Small edits to a two-helix binder for a DUF192 domain protein

The target is a DUF192 domain-containing protein from bacteria, and the binder is a 73-residue minibinder.

Target sequence: MSVVRPLPTARIFAAVASALVSAAACNSGSSPHVVLTSADGAIPVEVELALTREDQARGLMYRESMPENHGMLFVFADNQDRSFWMKNTPLPLDIIYIGEDARIVSIAQNTTPYSTRAIPSRAPARYVLEVNGGFCRRRGIKVGSEVDLPALPEGSTERGPDS

Starting binder sequence: NEELRRFEAEMEAIREAMEGAVERFARKLRERIESGDDPEEARENLRKLEEDYRESVEEYREEYRERKRELTQ

Computed backbone of the complex, before any changes:
């Protein structure tokens, strides 16, 4: 899953987030995580961080599977409307748009693999969390829920990656 | 002509990957329906998947025709 195409340009597939994940985990010995709130309690989700333009453009493209409580957290510098798509993404996803106040503003559930249809945030979002499709239904995650975010470096600017 | 052959191979690989991913997702949704795991929601998602897949196939065909025309001029 990656940021939608208004525009432009770079078709860079090569960016690898593994170095960033290693740096983020150096003291704890584990990957960063978010904690989602449901009626049945707190749900920790391990995340890969998409902080750079390149990581955000690639997202979960080409990823054929990932563990149930795993996801990718996109961190942007500003709180703006977002638009995502499923280009080159074989894994069905739930796309969770999170506002500056760390509350879920909208969820696109069970996105269709490979679809290039734009999936808008419907409200400004500073963070986006991608998890396996159906996760939000199975775990009771709803719009308005709080998200406990890890300590984060600054995200990319509004001119983050183009697809 | 080499460029055209490479293009056609690339487009075929995309078609196969798209079809495989959609089939795997559809199978999971059908399994939910058969097991009674929130079957109405699963049926709704299967209809959405079928509609989105049809649109993706149309986009694939349009891109194929457009690029083939460019490569054969």
């Amino acid at each position: 899953m990656s940021v939608v195409r208004p525009l432009p340009t770079a078709r860079i597939f090569a960016a690898v987030a593994s170095a960033l994940v290693s740096a983020a985990a150096c003291n704890s010995g584990s990957s960063p995580h978010v904690v989602l709130t449901s009626a049945d309690g707190a749900i920790p989700v391990e995340v890969e961080l998409a902080l750079t333009r390149e990581d955000q453009a690639r997202g979960l493209m080409y990823r054929e599977s990932m563990p149930e409580n795993h996801g990718m957290l996109f961190v942007f510098a500003d709180n703006q409307d977002r638009s995502f798509w499923m280009k080159n993404t074989p894994l069905p996803l739930d796309i969770i748009y999170i506002g500056e106040d760390a509350r879920i503003v909208s969820i696109a559930q069970n996105t269709t693999p490979y679809s290039t249809r734009a999936i808008p945030s419907r409200a400004p979002a500073r963070y986006v969390l991608e998890v396996n499709g159906g996760f939000c239904r199975r775990r009771g995650i709803k719009v308005g829920s709080e998200v406990d975010l890890p300590a984060l470096p600054e995200g990319s600017t509004e001119r983050g990656p183009d697809s | 002509n080499e460029e055209l052959r490479r293009f056609e191979a690339e487009m075929e690989a995309i078609r196969e990957a798209m079809e495989g991913a959609v089939e795997r997702f559809a199978r999971k949704l059908r399994e939910r329906i058969e097991s009674g795991d929130d079957p109405e929601e699963a049926r709704e998602n299967l209809r959405k998947l079928e509609e989105d897949y049809r649109e993706s196939v149309e986009e694939y065909r349009e891109e194929y025709r457009e690029r083939k025309r460019e490569l054969t001029q």

Every structure and every binding effect described here is a computational inference, not an experimental observation.

The first trial puts histidine in place of Phe25. This residue sits on the binder's first helix, where its ring packs against the target's Pro92, Asn110 and Pro113. Once the histidine variant is adopted, the binder is predicted to bind the target more loosely, by a plain margin. The model no longer gives a placement it can trust, so there are no new contacts to read. One possible reason is that histidine, though still aromatic, is more polar than phenylalanine and gains less from lying against prolines. The reference remains the starting design.

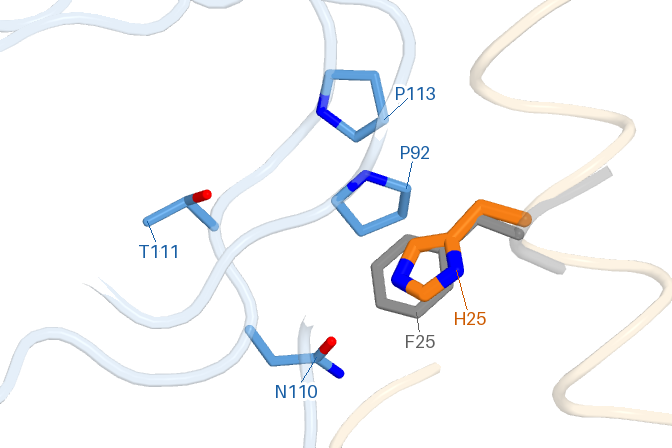
Close-up of histidine in place of Phe25, with the old side chain in gray, the new one in orange and the target's Pro92, Asn110, Thr111 and Pro113 in blue. Here and below, any dashes link polar atoms that lie close in one sampled model; the discussion ignores those that don't recur across predictions.

The second trial makes three edits at once: methionine in place of Ala17, tyrosine in place of Val22 and threonine in place of Asp52. Ala17 and Val22, on the first helix, have only marginal contact with the target's Tyr114 and Pro113. Asp52, on the second helix, does much more: it hydrogen-bonds to Thr112, packs against it and forms a salt bridge with the target's Arg117. Predicted outcome for the triple variant: a large loss of affinity. The interface can't be modelled with confidence. Threonine has no charge to offer Arg117, which may contribute, but the three edits came together and none can be singled out. The reference is unchanged.

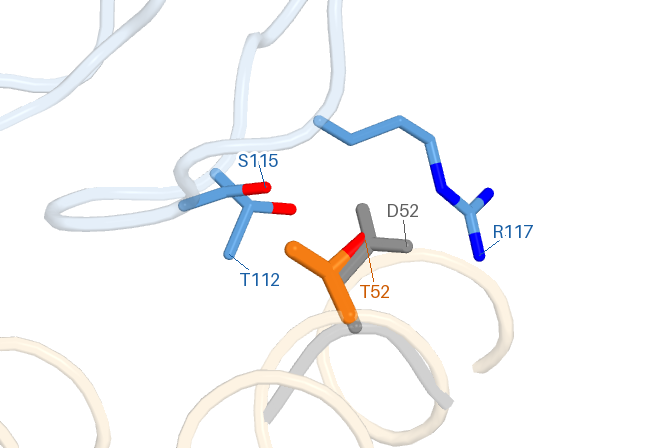
Close-up of threonine in place of Asp52, laid onto the earlier design's pose, with the target's Thr112, Ser115 and Arg117.

The third trial is a single edit, arginine in place of Glu55. This second-helix residue forms a salt bridge with the target's Arg117. The arginine variant, scored against the target: a large predicted loss in affinity. No reliable pose comes back. The likely reason is charge, since an attraction to Arg117 has been exchanged for a positive side chain facing another positive one. The reference keeps Glu55.

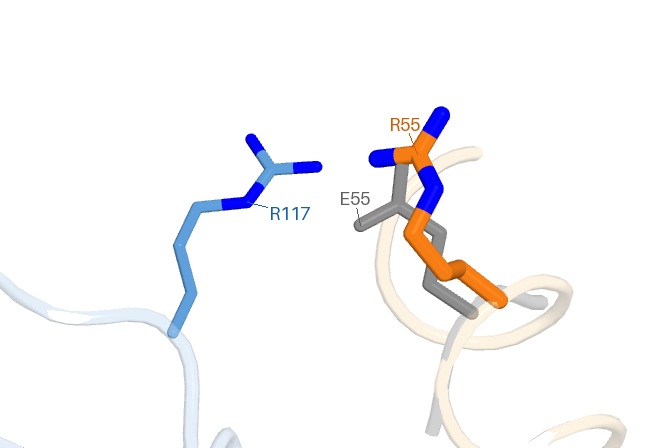
Close-up of arginine in place of Glu55, laid onto the earlier design's pose, with the target's Arg117.

The fourth trial combines isoleucine in place of Ala17, phenylalanine in place of Ala21 and glutamine in place of Asp38. Ala17 lies at the edge of Tyr114's reach. Ala21 is a closer neighbor, packing on the target's Pro90, Pro113 and Tyr114. Asp38, in the loop between the helices, only grazes the target's Arg137. These three edits in the binder are predicted to weaken binding to the target severely. Again the model loses its grip on the interface. Two of the edits put bulk where alanine had been close to the target, so crowding is a fair guess, though the trial can't separate them from the loss of charge at position 38. The reference stays as it was.

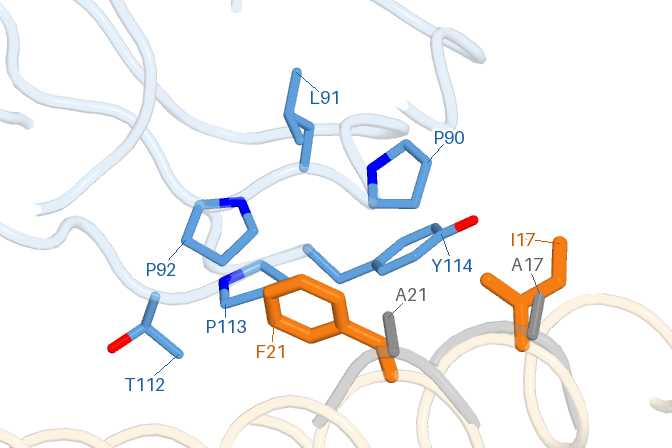
Close-up of isoleucine in place of Ala17 and phenylalanine in place of Ala21, laid onto the earlier design's pose, with the target's Pro90, Leu91, Pro92, Thr112, Pro113 and Tyr114.

The fifth trial puts alanine in place of Leu49, a second-helix residue that packs on the target's Thr112. Once alanine is adopted there, the binder is predicted to bind the target more tightly, by a plain margin. Ala49 itself has only slight contact with Thr112. Around it, Phe25 now also packs on Thr112 and Asp52 packs on Ser115, while Lys48 gives up its hydrogen bond to the backbone of Asn110. The smaller side chain may leave room for its neighbors to settle closer. Alanine at 49 is carried forward into the reference.

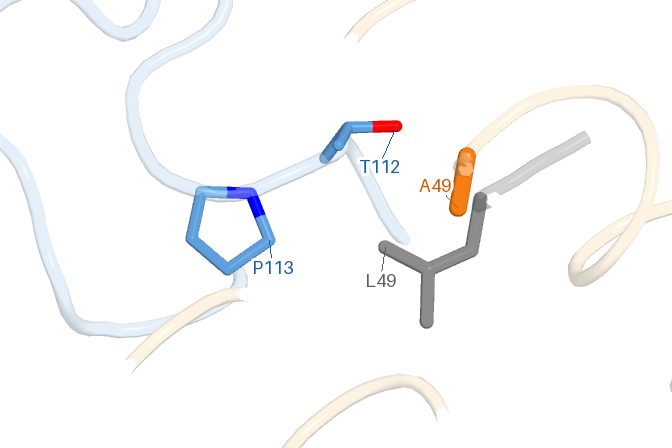
Close-up of alanine in place of Leu49, with the target's Thr112 and Pro113.

The sixth trial makes three edits to the new reference: glutamate in place of Ala21, serine in place of Asn45 and arginine in place of Glu51. Ala21 packs on Pro90 and Tyr114. Asn45 and Glu51, both on the second helix, have only marginal contact, with the target's Asn110 and Arg117 respectively. Predicted outcome for this combination: a large loss of affinity. The modelled interface is no longer dependable. A charged side chain among Pro90 and Tyr114, and a second positive charge near Arg117, are both plausible causes, but the trial doesn't tell them apart. None of the three is kept.

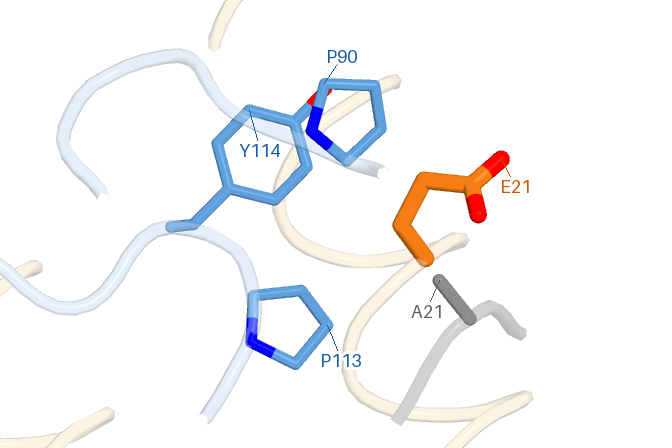
Close-up of glutamate in place of Ala21, with the target's Pro90, Pro113 and Tyr114.

The seventh trial returns to histidine in place of Phe25, this time with alanine at position 49. In this reference, Phe25 packs on the target's Pro92, Asn110, Thr112 and Pro113. The histidine variant, scored against the target: a plain predicted gain in affinity. His25 keeps its packing on Pro92, Asn110 and Pro113 and lets go of Thr112. The only difference from the first trial is the residue at 49, so the value of histidine appears to depend on that neighbor. The contacts alone don't show why. Histidine at 25 joins alanine at 49 in the reference.

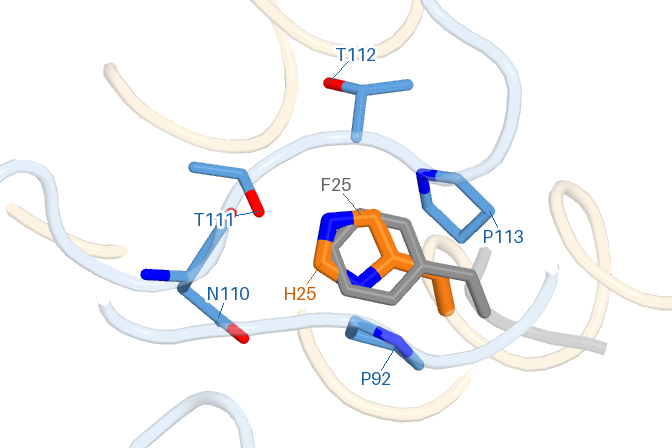
Close-up of histidine in place of Phe25 in the design with Ala49, with the target's Pro92, Asn110, Thr111, Thr112 and Pro113.

The eighth trial puts glutamine in place of Glu41, near the start of the second helix. Glu41 has light contact with the target's Gln109 and Arg137. This edit in the binder is predicted to weaken binding to the target, by a plain margin. Gln41 does gain a hydrogen bond to Gln109, but the whole pose shifts. Lys48 ends up close to the like-charged Arg117, and Ser56 loses its hydrogen bond to the backbone of Thr116. Losing a negative charge near Arg137 probably doesn't help either. The reference keeps Glu41.

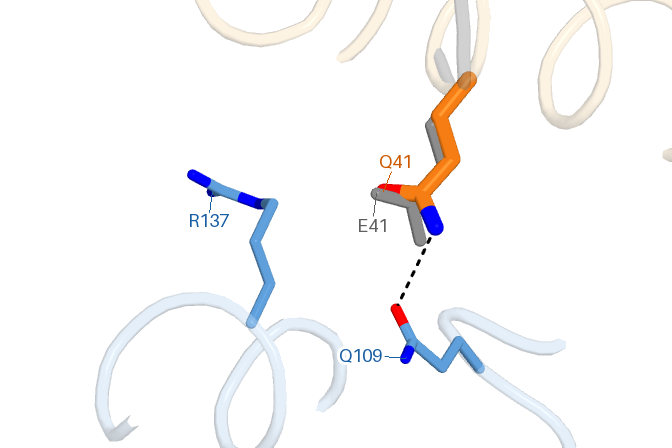
Close-up of glutamine in place of Glu41, with the old binder laid onto the new pose and the target's Gln109 and Arg137.

The ninth trial puts glutamate in place of Arg32, at the far end of the first helix. Arg32 packs on the target's Arg137 even though the two carry the same charge. Once glutamate is adopted, the binder is predicted to bind the target more loosely, again by a plain margin. On charge alone the swap looks favorable, yet Glu32 has only slight contact with Arg137 and the pose shifts. The shorter side chain may give up packing that mattered more than the repulsion. The reference keeps Arg32.

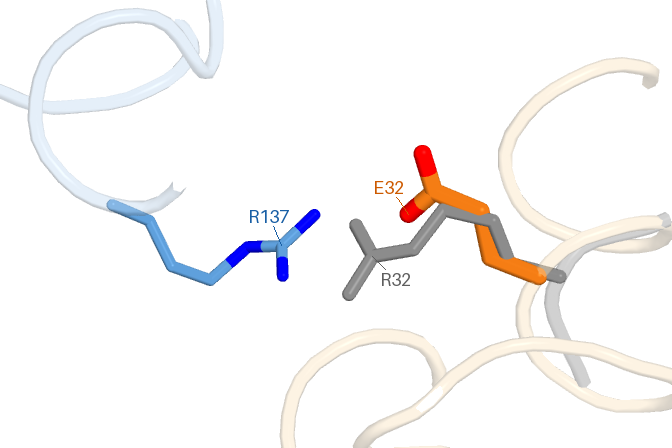
Close-up of glutamate in place of Arg32, with the old binder laid onto the new pose and the target's Arg137.

The tenth trial puts isoleucine in place of Leu29, a first-helix residue at the margin of the interface, just within reach of the target's Asn110. Predicted outcome for isoleucine at 29: no real change in affinity. Ile29 has the same slight contact with Asn110. The pose moves a little, and Ser56 now packs on Thr116. The two side chains are alike in size and greasiness, which fits the flat result. With nothing gained, the reference keeps Leu29.

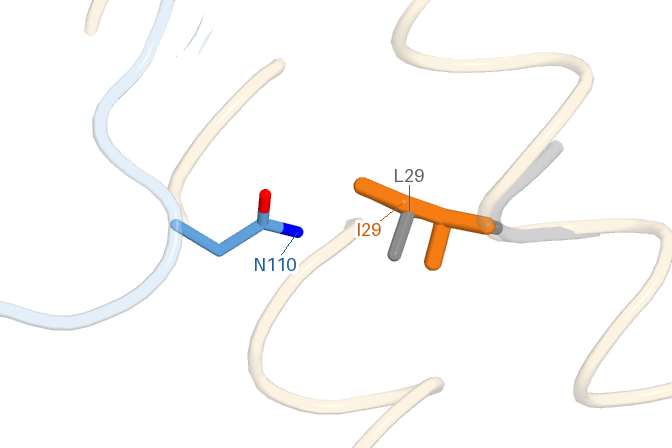
Close-up of isoleucine in place of Leu29, with the old binder laid onto the new pose and the target's Asn110.

The eleventh trial puts leucine in place of His25, which packs on the target's Pro92, Asn110 and Pro113. The leucine variant, scored against the target: a large predicted loss in affinity. The model can't place this binder convincingly. Leucine is nonpolar, as phenylalanine is, but it has no aromatic ring, and the ring is what phenylalanine and histidine share. That may be what this spot needs. The reference keeps His25.

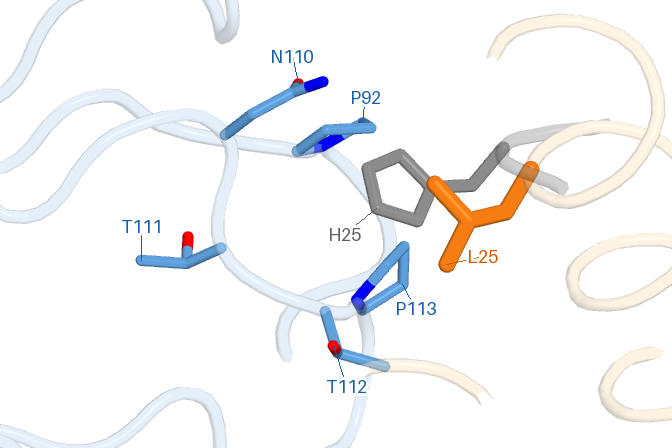
Close-up of leucine in place of His25, laid onto the earlier design's pose, with the target's Pro92, Asn110, Thr111, Thr112 and Pro113.

The twelfth trial puts glycine in place of Asp52, which hydrogen-bonds to the target's Thr112, packs on Thr112 and Ser115 and forms a salt bridge with Arg117. This edit in the binder is predicted to weaken binding to the target by a large margin. The predicted complex loses its definition. Glycine has no side chain to make any of those contacts, and it also tends to loosen a helix, so either effect could be at work. Here the edit stands alone, so the loss belongs to position 52. The reference keeps Asp52.

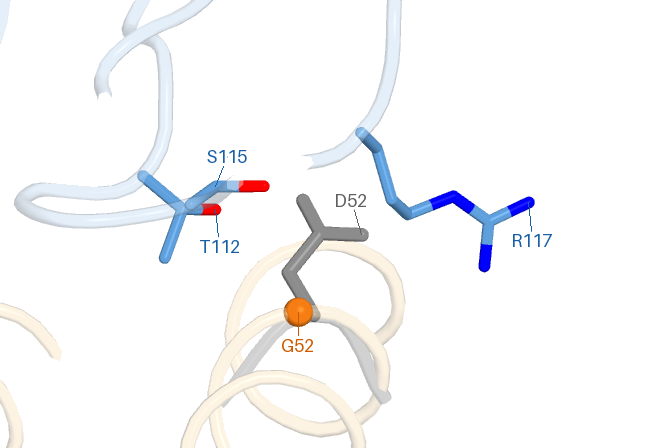
Close-up of glycine in place of Asp52, laid onto the earlier design's pose, with the target's Thr112, Ser115 and Arg117.

The thirteenth trial combines glycine in place of Ala17, arginine in place of Glu55 and glutamine in place of Ser56. Ala17 has slight contact with Tyr114, Glu55 forms its salt bridge with Arg117, and Ser56 hydrogen-bonds to the backbone of the target's Thr116. Once all three are adopted, the binder is predicted to bind the target much more loosely. No pose is worth reading. Arginine at 55 brought a large predicted loss on its own in the third trial, so it may well contribute here, while the shares of the other two are unknown. The reference does not change.

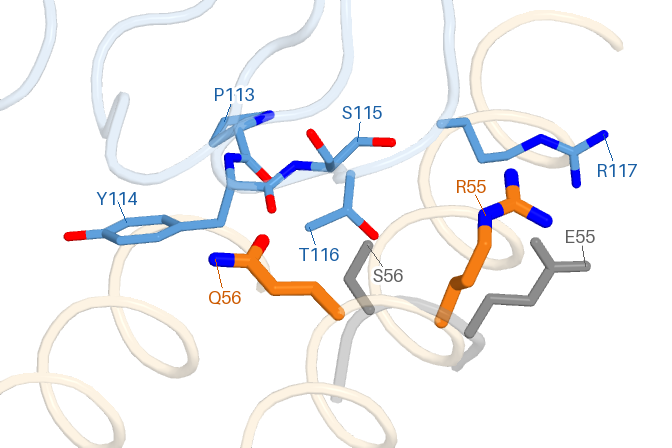
Close-up of arginine in place of Glu55 and glutamine in place of Ser56, laid onto the earlier design's pose, with the target's Pro113, Tyr114, Ser115, Thr116 and Arg117.

The fourteenth trial puts valine in place of Tyr60, toward the end of the second helix. Tyr60 hydrogen-bonds to the backbone of the target's Asn88 and Tyr114 and packs on Tyr114 and Thr116. Predicted outcome for valine at 60: a large loss of affinity. The binder's placement becomes uncertain. Valine is smaller and has no hydroxyl, so it can neither fill the same space nor make those hydrogen bonds. The reference keeps Tyr60.

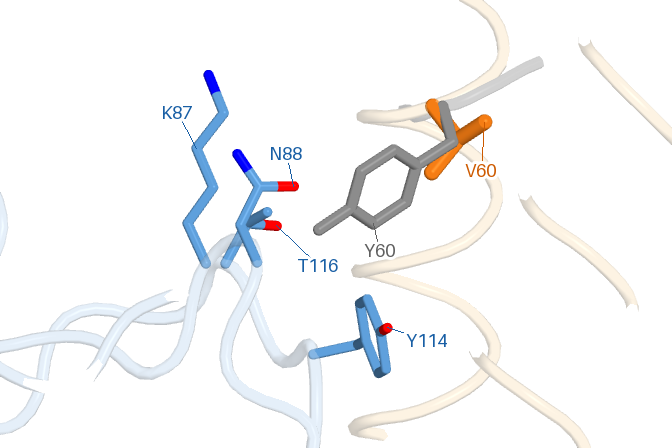
Close-up of valine in place of Tyr60, laid onto the earlier design's pose, with the target's Lys87, Asn88, Tyr114 and Thr116.

The fifteenth trial makes three edits on the second helix: leucine in place of Glu51, arginine in place of Glu58 and tyrosine in place of Glu59. Glu51 forms a salt bridge with the target's Arg117, Glu58 has no steady contact with the target, and Glu59 hydrogen-bonds to Thr116. The triple variant, scored against the target: a plain predicted gain in affinity. Tyr59 packs on the target's Trp85 and Thr116 and hydrogen-bonds to Lys87. The pose shifts, and Tyr60 gains a hydrogen bond to Asn88. Leu51 has only slight contact with Arg117, Arg58 has none that lasts, and Glu55 loses its salt bridge with Arg117. An aromatic side chain beside Trp85 is a sensible source of the gain, though the trial doesn't isolate it. All three edits are carried forward.

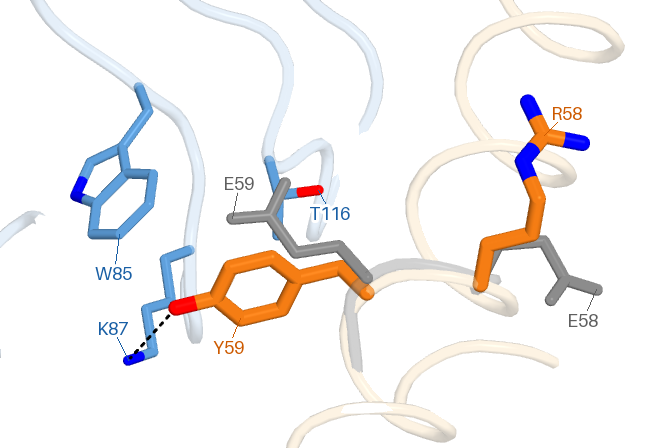
Close-up of arginine in place of Glu58 and tyrosine in place of Glu59, with the old binder laid onto the new pose and the target's Trp85, Lys87 and Thr116.

The sixteenth trial puts leucine in place of Met18, a first-helix residue that packs on the target's Tyr114. This edit in the binder is predicted to weaken binding to the target by a large margin. Leu18 still packs on Tyr114, but the pose shifts, Ala21 loses Pro113 and His25 loses Asn110. Leucine is similarly greasy but branched and less flexible, and may fit less well here. The lost contacts look modest beside so large a drop, so much of it remains unexplained. The reference keeps Met18.

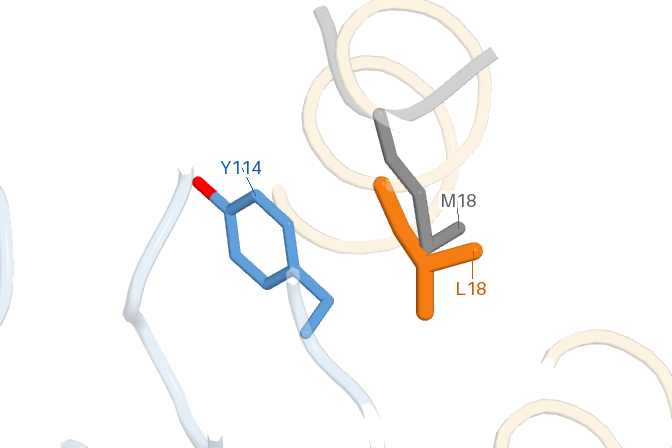
Close-up of leucine in place of Met18, with the target's Tyr114.

The seventeenth trial combines lysine in place of Arg32, glutamine in place of Asp38 and histidine in place of Tyr59. Arg32 packs on the target's Arg137, Asp38 only grazes it, and Tyr59 packs on Trp85 and Thr116 and hydrogen-bonds to Lys87. Once the three are adopted, the binder is predicted to bind the target much more loosely. Lys32 has no steady contact, Gln38 touches Arg137 as slightly as Asp38 did, and His59 keeps only Thr116. Asp37 also loses its salt bridge with Arg137, and His25 its packing on Asn110. Both ends of the interface thin out together, so the loss can't be pinned on one edit. The reference stands.

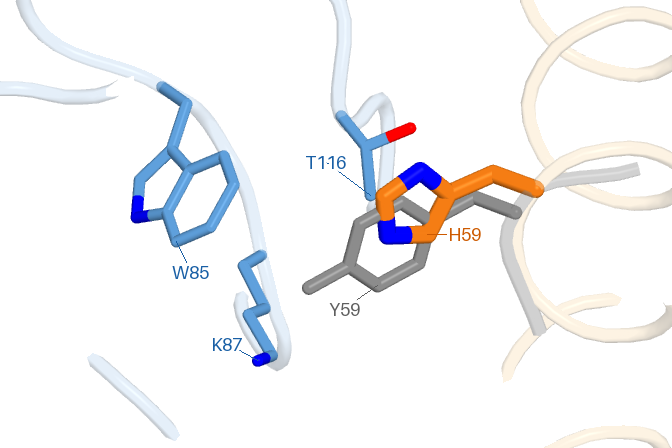
Close-up of histidine in place of Tyr59, with the target's Trp85, Lys87 and Thr116.

The best design overall is therefore the one from the fifteenth trial. It differs from the start by histidine at 25, alanine at 49, leucine at 51, arginine at 58 and tyrosine at 59, and its predicted affinity is far better than that of the starting design.

Final binder sequence: NEELRRFEAEMEAIREAMEGAVERHARKLRERIESGDDPEEARENLRKAELDYRESVRYYREEYRERKRELTQ

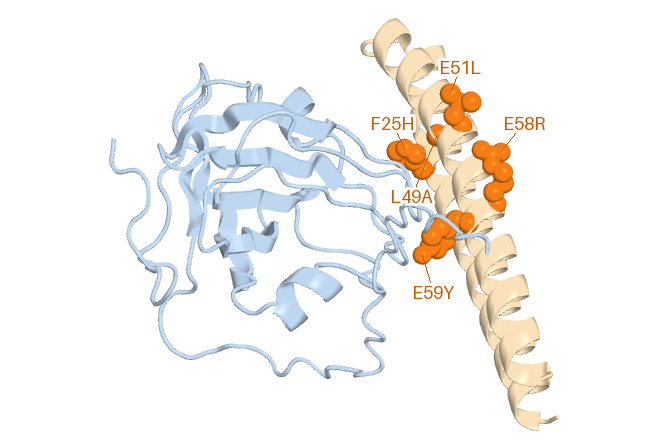
The whole final complex, with the target in pale blue, the binder in pale orange and the side chains that differ from the start shown as orange spheres.

What does this target want from a binder? On the first helix, the predictions favor a snug, mostly nonpolar face against Pro90, Pro113 and Tyr114. Methionine suits position 18, and alanine suits 21, where phenylalanine and glutamate both appeared only in losing combinations. Position 25 favors an aromatic ring against Pro92 and Pro113, with histidine preferred once 49 is alanine and leucine strongly disfavored.

On the second helix, the predictions favor a small residue at 49 and aspartate at 52, which serves Thr112, Ser115 and Arg117 together. Positive charge facing Arg117 is best avoided: arginine at 55 is costly by itself, even though Glu55 has no lasting salt bridge in the final design. Tyrosine is favored at 60, and probably at 59, where it reaches Trp85 and Lys87.

Around Arg137, the predictions favor keeping glutamate at 41 and arginine at 32. Asp37 pairs with Arg137 too, although it was never varied. The example of Arg32 is a useful caution, because matching opposite charges doesn't guarantee a better predicted fit. Position 29, at the margin, accepts leucine or isoleucine equally. The two trials of histidine at 25 add a last lesson: an edit that fails in one design may be worth trying again after a neighbor has changed.